Target, a CdiI immunity protein domain-containing protein from Acidobacteriota: MTDQQIADYLRSNGYPEHLVRAGRAGLIDHWRRFVEQVERGYKFGLEDYRNDLDLRGILAMLEIDDAVQDLDRRFEALLTNRTTRVWETSAGDPFWDFGYPENAGLQLLEDIRNEGLIS

Starting nanobody, numbered sequentially along the chain: EVQLVESGGGLVQAGGSLRLSCAASGFTLSSYYTTWYRQAPGKEREWVAAIDKTDDIYYADSVKGRFTISRDNSKNTVYLQMNSLKPEDTAVYYCNVFRFRYGGAAKNYWGQGTQVTVSS

This is the structural model for those sequences.
């Protein structure tokens, strides 16, 4: 997708103007910040984690996958229990729908357990 | 019922300070990206400051060093401390929160705004 098509998508779907102006680079930056948060230790719950994964589904829909390959490798390397589906962000069973960060804090692990996704 | 309410605006002399609040009800602020915007009469709305759910903080160049954004999760409130105010800071200040959403429109909430007037 072109930069203009990405801006049009963001505007028509109600994203704030600073993100619309940042466009592709802004979306990549938000994904980078999520990956860095995971590397430092993800401290939020399952609902928050699922919302962060929705960004990755948007990147796939906007055809930005190539620009985030290195970030994806860093994120995927942190995942454990990859046979467990934790979300359904997009079609095709992408890697980010499965497992969760091995260094996740207690809130995420407790939420996953409470939803019966692990024992 | 989801709601954002800005408060703390008013009239202040140049060089003065104000603290704006953005209080949320019906949802948890810490799970959203929160941004302060402002709009002066006859001008486009401009981004001012943002705090994300990982506590990373961003400022527009025009306010860096003078404004401070913070969040108190126990009060479900985001603040904008505005120091060294200038007449060009006069605007309606808006609080916005959004969440990325695959397969639909962003979940996006705006407050009604609070007026800040800085006299020379």
């Amino acid at each position: 997708m072109t930069d203009q098509q990405i801006a049009d998508y963001l505007r028509s779907n109600g994203y704030p103007e600073h993100l619309v102006r940042a466009g592709r680079a802004g979306l990549i930056d938000h994904w980078r910040r999520f990956v860095e948060q995971v590397e430092r230790g993800y401290k939020f719950g399952l609902e928050d984690y699922r919302n962060d994964l929705d960004l990755r589904g948007i990147l796939a829909m906007l055809e930005i996958d190539d620009a985030v390959q290195d970030l994806d490798r860093r994120f995927e390397a942190l995942l454990t229990n990859r046979t467990t589906r934790v979300w359904e962000t997009s079609a095709g069973d992408p890697f980010w729908d499965f497992g969760y960060p091995e260094n996740a804090g207690l809130q995420l692990l407790e939420d996953i357990r409470n939803e019966g996704l692990i024992s | 019922e989801v709601q954002l309410v800005e408060s703390g605006g008013g009239l202040v002399q140049a060089g003065g300070s104000l603290r704006l609040s953005c209080a949320a009800s019906g949802f948890t602020l810490s799970s959203y990206y929160t941004t302060w915007y402002r709009q002066a009469p006859g001008k486009e709305r401009e981004w001012v400051a943002a705090i994300d759910k990982t506590d990373d903080i961003y400022y527009a160049d025009s306010v860096k060093g003078r404004f401070t954004i913070s969040r108190d999760n126990s009060k479900n409130t985001v603040y904008l401390q505005m120091n060294s105010l200038k007449p060009e800071d006069t605007a309606v200040y808006y609080c916005n929160v959004f969440r990325f959403r695959y397969g639909g429109a962003a979940k996006n909430y705006w407050g009604q705004g609070t007026q800040v007037t800085v006299s020379s």

Nothing was measured in a lab, so every structure and every mutation's effect is a computational prediction.

## Trial 1: Y33I

In the starting nanobody, the first template, CDR1 residue Y33 rested against target H30. Replacing it with isoleucine was computed to be favorable, and the mutation was carried forward. I33 only brushed target P16, H18, L19 and H30, while binder F98 gained contact with target G14. A compact, branched side chain may have fitted this patch more easily than a ring.

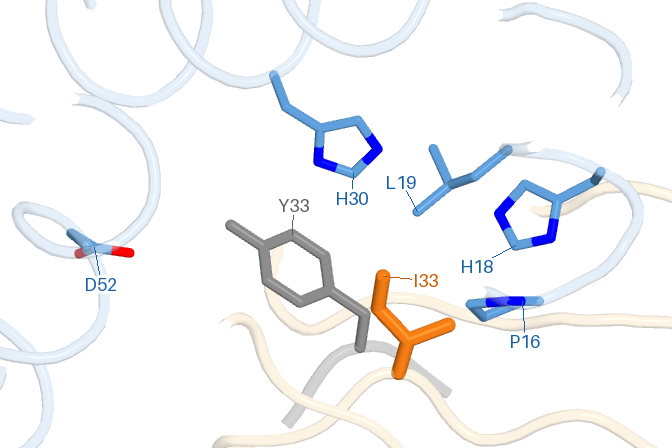
Y33I near target P16, H18, L19 and H30, with the old side chain gray, the new one orange and target residues blue. Dashes in these pictures mark polar contacts in a single prediction; the text goes by what most predictions agree on, which may be fewer bonds.

## Trial 2: F100L and A106P

In CDR3, F100 packed against target Y15, L19, L55 and I58, while A106 touched target Y15 and formed a backbone-to-backbone hydrogen bond with N13. Together, the mutations were expected to reduce affinity sharply, and both were dropped. L100 lost target L19 but gained a backbone hydrogen bond to N51. P106, which has no amide hydrogen to donate, lost the bond to target N13. Either change could have been responsible.

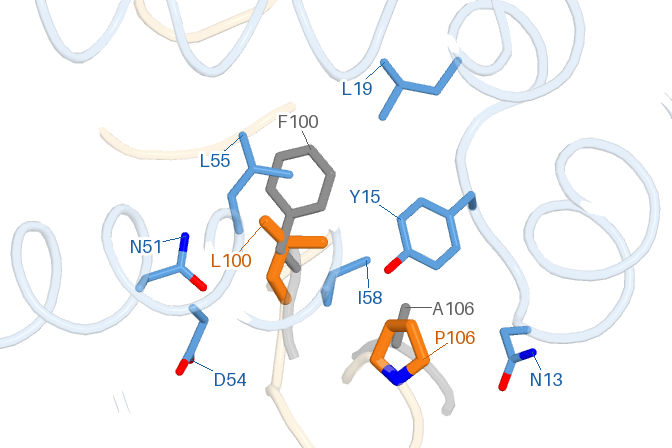
F100L and A106P with target N13, Y15, L19, N51, L55 and I58.

## Trial 3: I33F

Phenylalanine replaced the template's I33, which lightly touched target P16, H18, L19 and H30. The computed effect was strongly unfavorable, so isoleucine stayed. Like the original tyrosine, F33 settled on target H30 alone, and binder F98 lost target G14. That both aromatics trailed isoleucine suggested a problem with the ring rather than the hydroxyl.

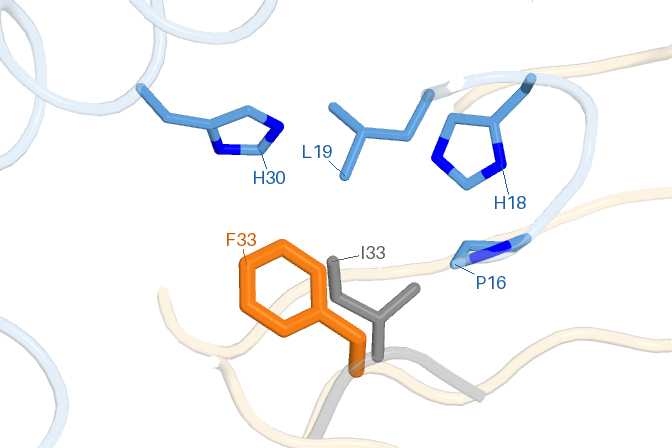
I33F beside target P16, H18, L19 and H30.

## Trial 4: Y58G

Y58 in CDR2 lay against target H18 and hydrogen-bonded to R33. Removing its side chain was expected to reduce affinity, and the template was retained. G58 made no lasting contact, and binder A50 also lost target H18. The cost probably came from uncovering that histidine, though glycine may also have loosened the strand.

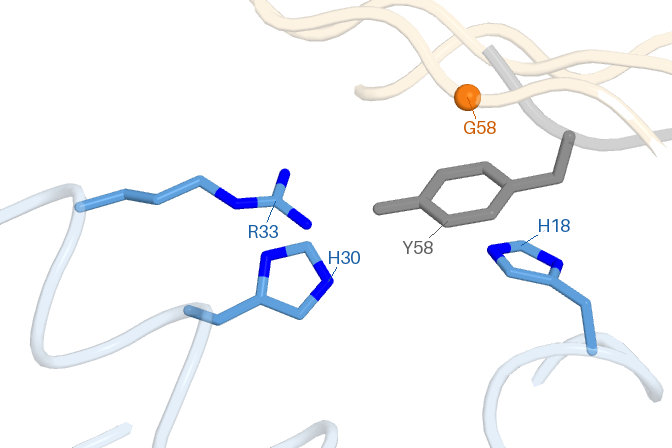
Y58G near target H18, H30 and R33.

## Trial 5: F100H

Histidine was tried in place of F100, whose ring sat among target Y15, L19, L55 and I58. This was computed to be unfavorable and was not kept. H100 hydrogen-bonded to target Y15 and, through the backbone, to N51, but no longer reached L19. A smaller, polar ring probably suited these largely hydrophobic surroundings less well, despite the added bonds.

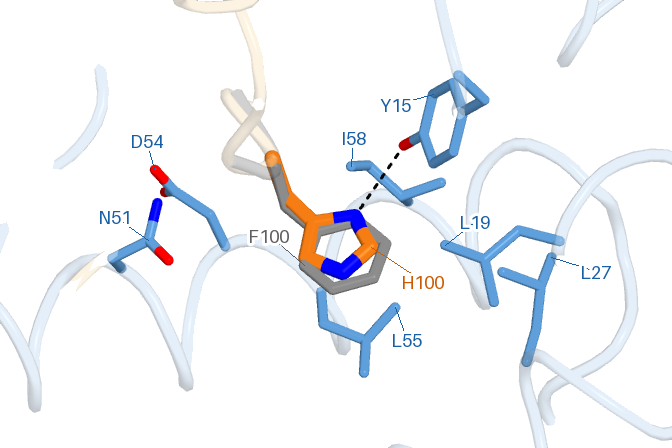
F100H among target Y15, L19, N51, L55 and I58.

## Trial 6: S31A

S31 in CDR1 formed a hydrogen bond to target D48. Alanine here was expected to enhance affinity, and the variant became the template. A31 packed against target F44 and D48, binder T28 reached F44, and binder Y32 took over hydrogen bonding to D48. Farther away, binder Y58 lost its bond to target R33. The small nonpolar side chain may have let CDR1 settle against F44 while the aspartate still had a partner.

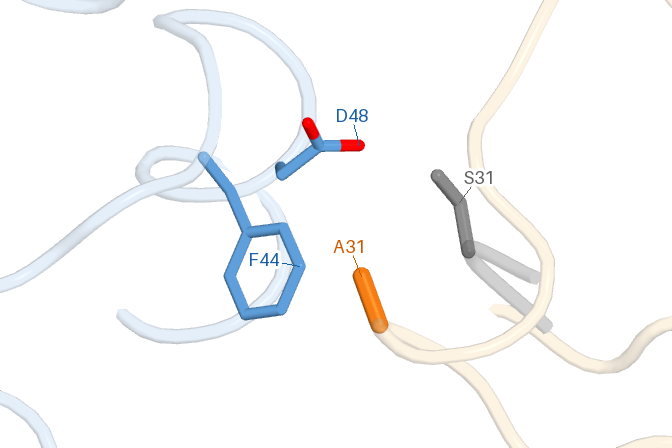
S31A beside target F44 and D48.

## Trial 7: F98Y

This mutation added a hydroxyl to CDR3 residue F98, which contacted target Y15, P16 and L19. The computed result was unfavorable, leaving the template unchanged. Y98 kept those partners, but binder I33 shifted from target P16, H18 and L19 to H30. The hydroxyl may have crowded the neighboring isoleucine without finding a target hydrogen bond of its own.

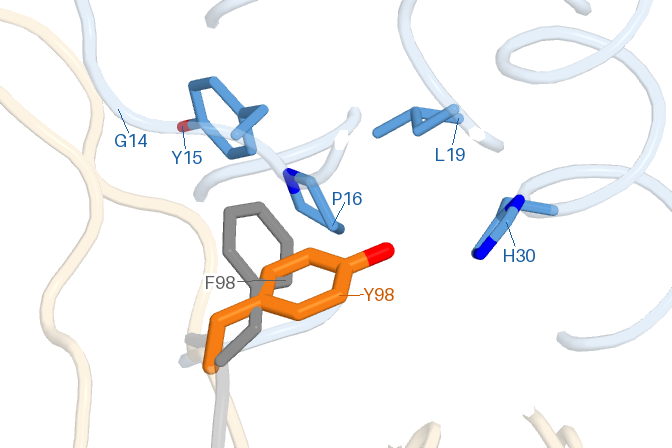
F98Y against target Y15, P16 and L19.

## Trial 8: F100H and A105H

In the current template, F100 packed against target Y15, N51, D54, L55 and I58, with a backbone hydrogen bond to N51. A105, also in CDR3, touched target N13. The paired histidines were expected to reduce affinity and were set aside. H100 bonded to target Y15 but lost I58, H105 bonded to N13, and binder N108 lost its bond to the target G14 backbone. Since F100H had been unfavorable alone, the effect of A105H remained unclear.

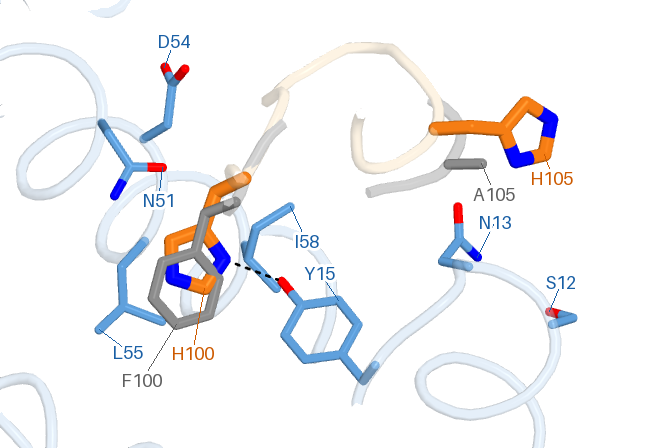
F100H and A105H with target N13, Y15, N51, D54, L55 and I58.

## Trial 9: Y58F

Y58, which now only packed against target H18, was changed to phenylalanine. The mutation was computed to be neutral, and the template stood. F58 preserved the contact with target H18. Alongside the glycine result, this suggested that the ring mattered and the hydroxyl was dispensable.

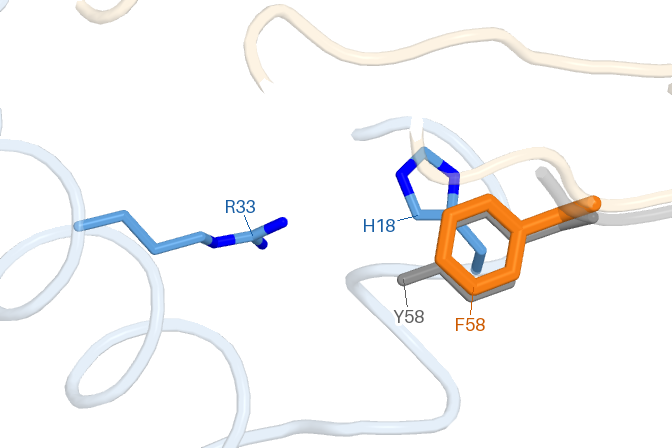
Y58F near target H18 and R33.

## Trial 10: S30K

Lysine replaced CDR1 residue S30, which just grazed target F44. Affinity was expected to stay about the same, so serine was retained. K30 lay against target F44, but binder T28 lost its hold on that ring, and the exchange may have cancelled out.

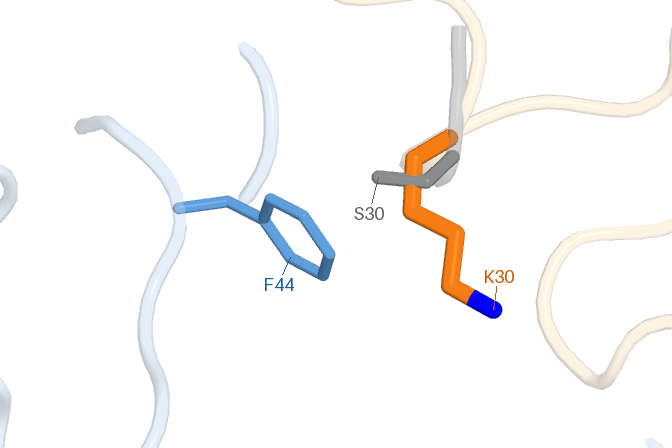
S30K beside target F44.

## Trial 11: A31V and F100V

Valine replaced both A31, which touched target F44 and D48, and F100, which contacted target Y15, N51, D54, L55 and I58. A large drop in affinity was expected, and neither mutation was kept. V100 fell short of target L55 and I58. In CDR1, V31 and T28 lost target F44, and Y32 lost D48. Valine was plausibly too small at 100 and too bulky at 31, but the effects could not be separated.

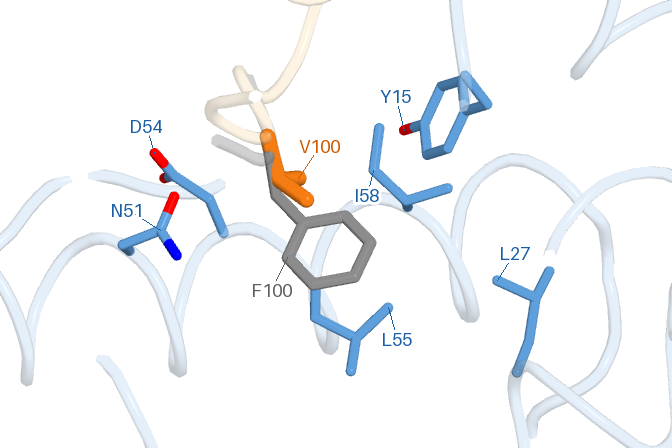
F100V among target Y15, N51, D54, L55 and I58.

## Trial 12: Y102T

Y102 in CDR3 stretched across target D54, G57, T89 and S90. Threonine left the expected affinity essentially unchanged and was not adopted. T102 hydrogen-bonded to the side chain and backbone of target D54 and touched G57, M61 and T89. These polar interactions may have compensated for the missing ring.

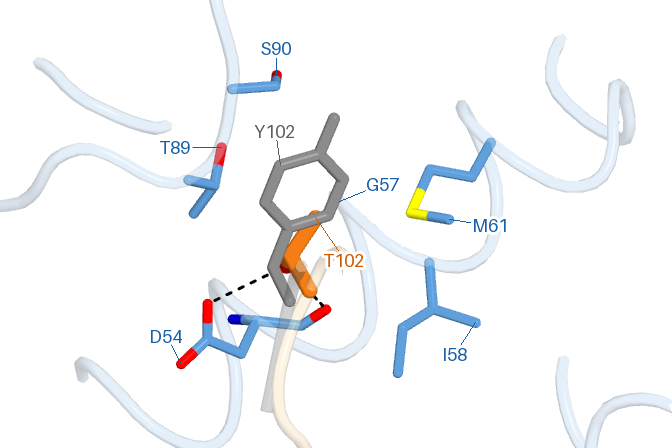
Y102T with target D54, G57, M61, T89 and S90.

## Trial 13: A106F

Phenylalanine was placed at A106, which touched target Y15 and paired backbones with N13. The substitution was computed to be unfavorable, and alanine remained. F106 spread over target N13, G14 and Y15, but its backbone bond disappeared, as did the bond from binder N108 to target G14. The bulky ring probably pushed this stretch of CDR3 out of alignment.

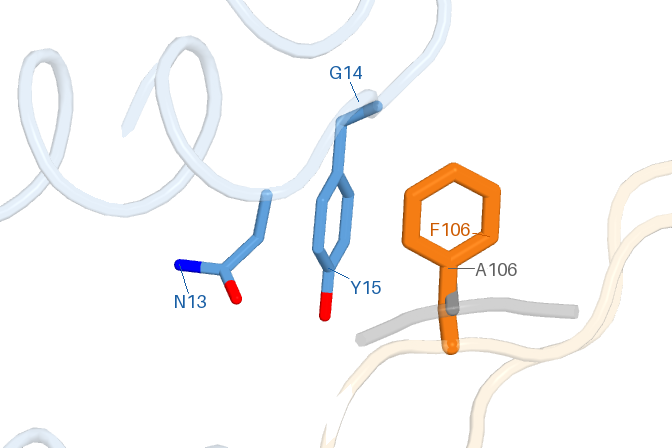
A106F against target N13, G14 and Y15.

## Trial 14: S30N

S30, at the edge of target F44, was next changed to asparagine. The computed effect was negligible, and the template stayed. N30 rested on target F44 with no other contacts changing. As with lysine, extra contact from this position seemed to add little.

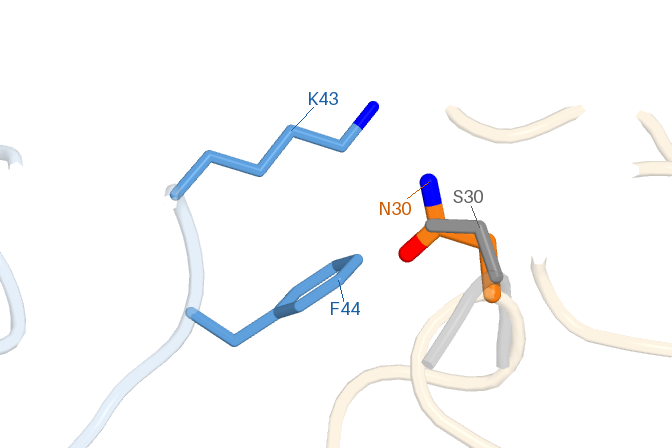
S30N near target K43 and F44.

## Trial 15: T54Y and Y58F

In CDR2, T54 touched and hydrogen-bonded to target R33, while Y58 lay against target H18. The combination was expected to enhance affinity, and both mutations entered the template. Y54 packed along target H30, R33, F34 and Q37, with hydrogen bonds involving its own backbone and R33, and its side chain and the F34 backbone. F58 stayed on target H18. Because Y58F alone had been neutral on the same template, the gain probably came from Y54 covering more of the helix.

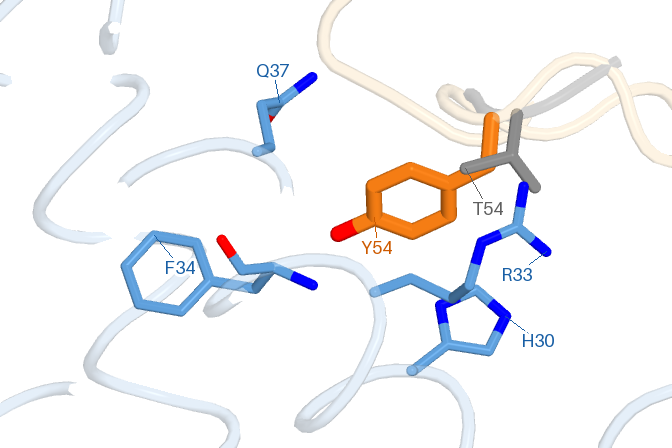
T54Y along target H30, R33, F34 and Q37.

## Trial 16: T28S

Serine removed a methyl group from CDR1 residue T28, which leaned on target F44. This was computed to be unfavorable, so threonine was kept. S28 had no consistent target contact, and binder Y32 lost target D48 and N51. The methyl may have helped hold the whole loop in place.

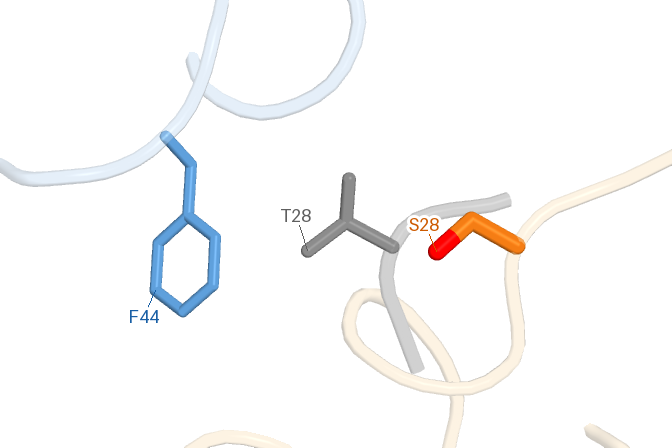
T28S beside target F44.

## Trial 17: A105L

A105, in contact with target N13, was enlarged to leucine. Affinity was expected to fall, and the mutation was discarded. L105 only skimmed target N13, and binder A106 lost its backbone bond to that residue. As with A106F, added bulk seemed to disrupt the close approach of the backbones.

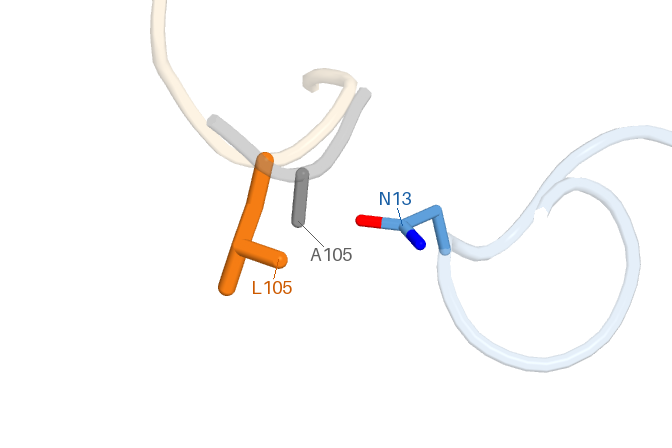
A105L beside target N13.

## The final design

The best design came from trial 15 and carried S31A, Y33I, T54Y and Y58F. It was computed to be far more favorable than the start, with a confidently predicted interface.

Final sequence: EVQLVESGGGLVQAGGSLRLSCAASGFTLSAYITTWYRQAPGKEREWVAAIDKYDDIFYADSVKGRFTISRDNSKNTVYLQMNSLKPEDTAVYYCNVFRFRYGGAAKNYWGQGTQVTVSS

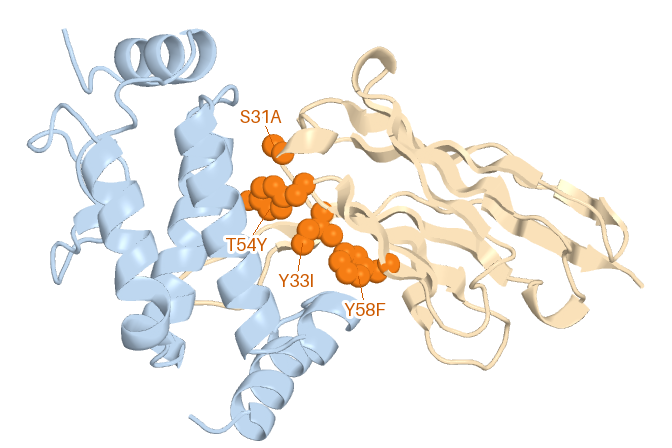
The final complex, with the target pale blue, the binder pale orange and side chains differing from the start as orange spheres.

## What the target wants

In CDR3, the predictions favored phenylalanine at 98, against target Y15 and P16, and at 100, among target Y15, L55 and I58. Alanines at 105 and 106 appeared to allow backbone pairing with target N13.

In CDR1, they favored threonine at 28 and alanine at 31 against target F44, with binder Y32 bonding to target D48. Isoleucine suited position 33, between target P16, H18, L19 and H30. In CDR2, they favored tyrosine at 54 along the target helix from H30 to Q37, and an aromatic ring at 58 on target H18. Binder K53, D56 and R99 formed salt bridges with target D52, R33 and E47, respectively, but were never varied. Positions 30 and 102 tolerated the substitutions tried.

The predictions argued against aromatics at 33, a hydroxyl at 98, smaller or polar residues at 100, bulk at 105 or 106, and trimming 28 to serine or 58 to glycine. New hydrogen bonds were no guarantee of improvement, especially where hydrophobic packing was lost.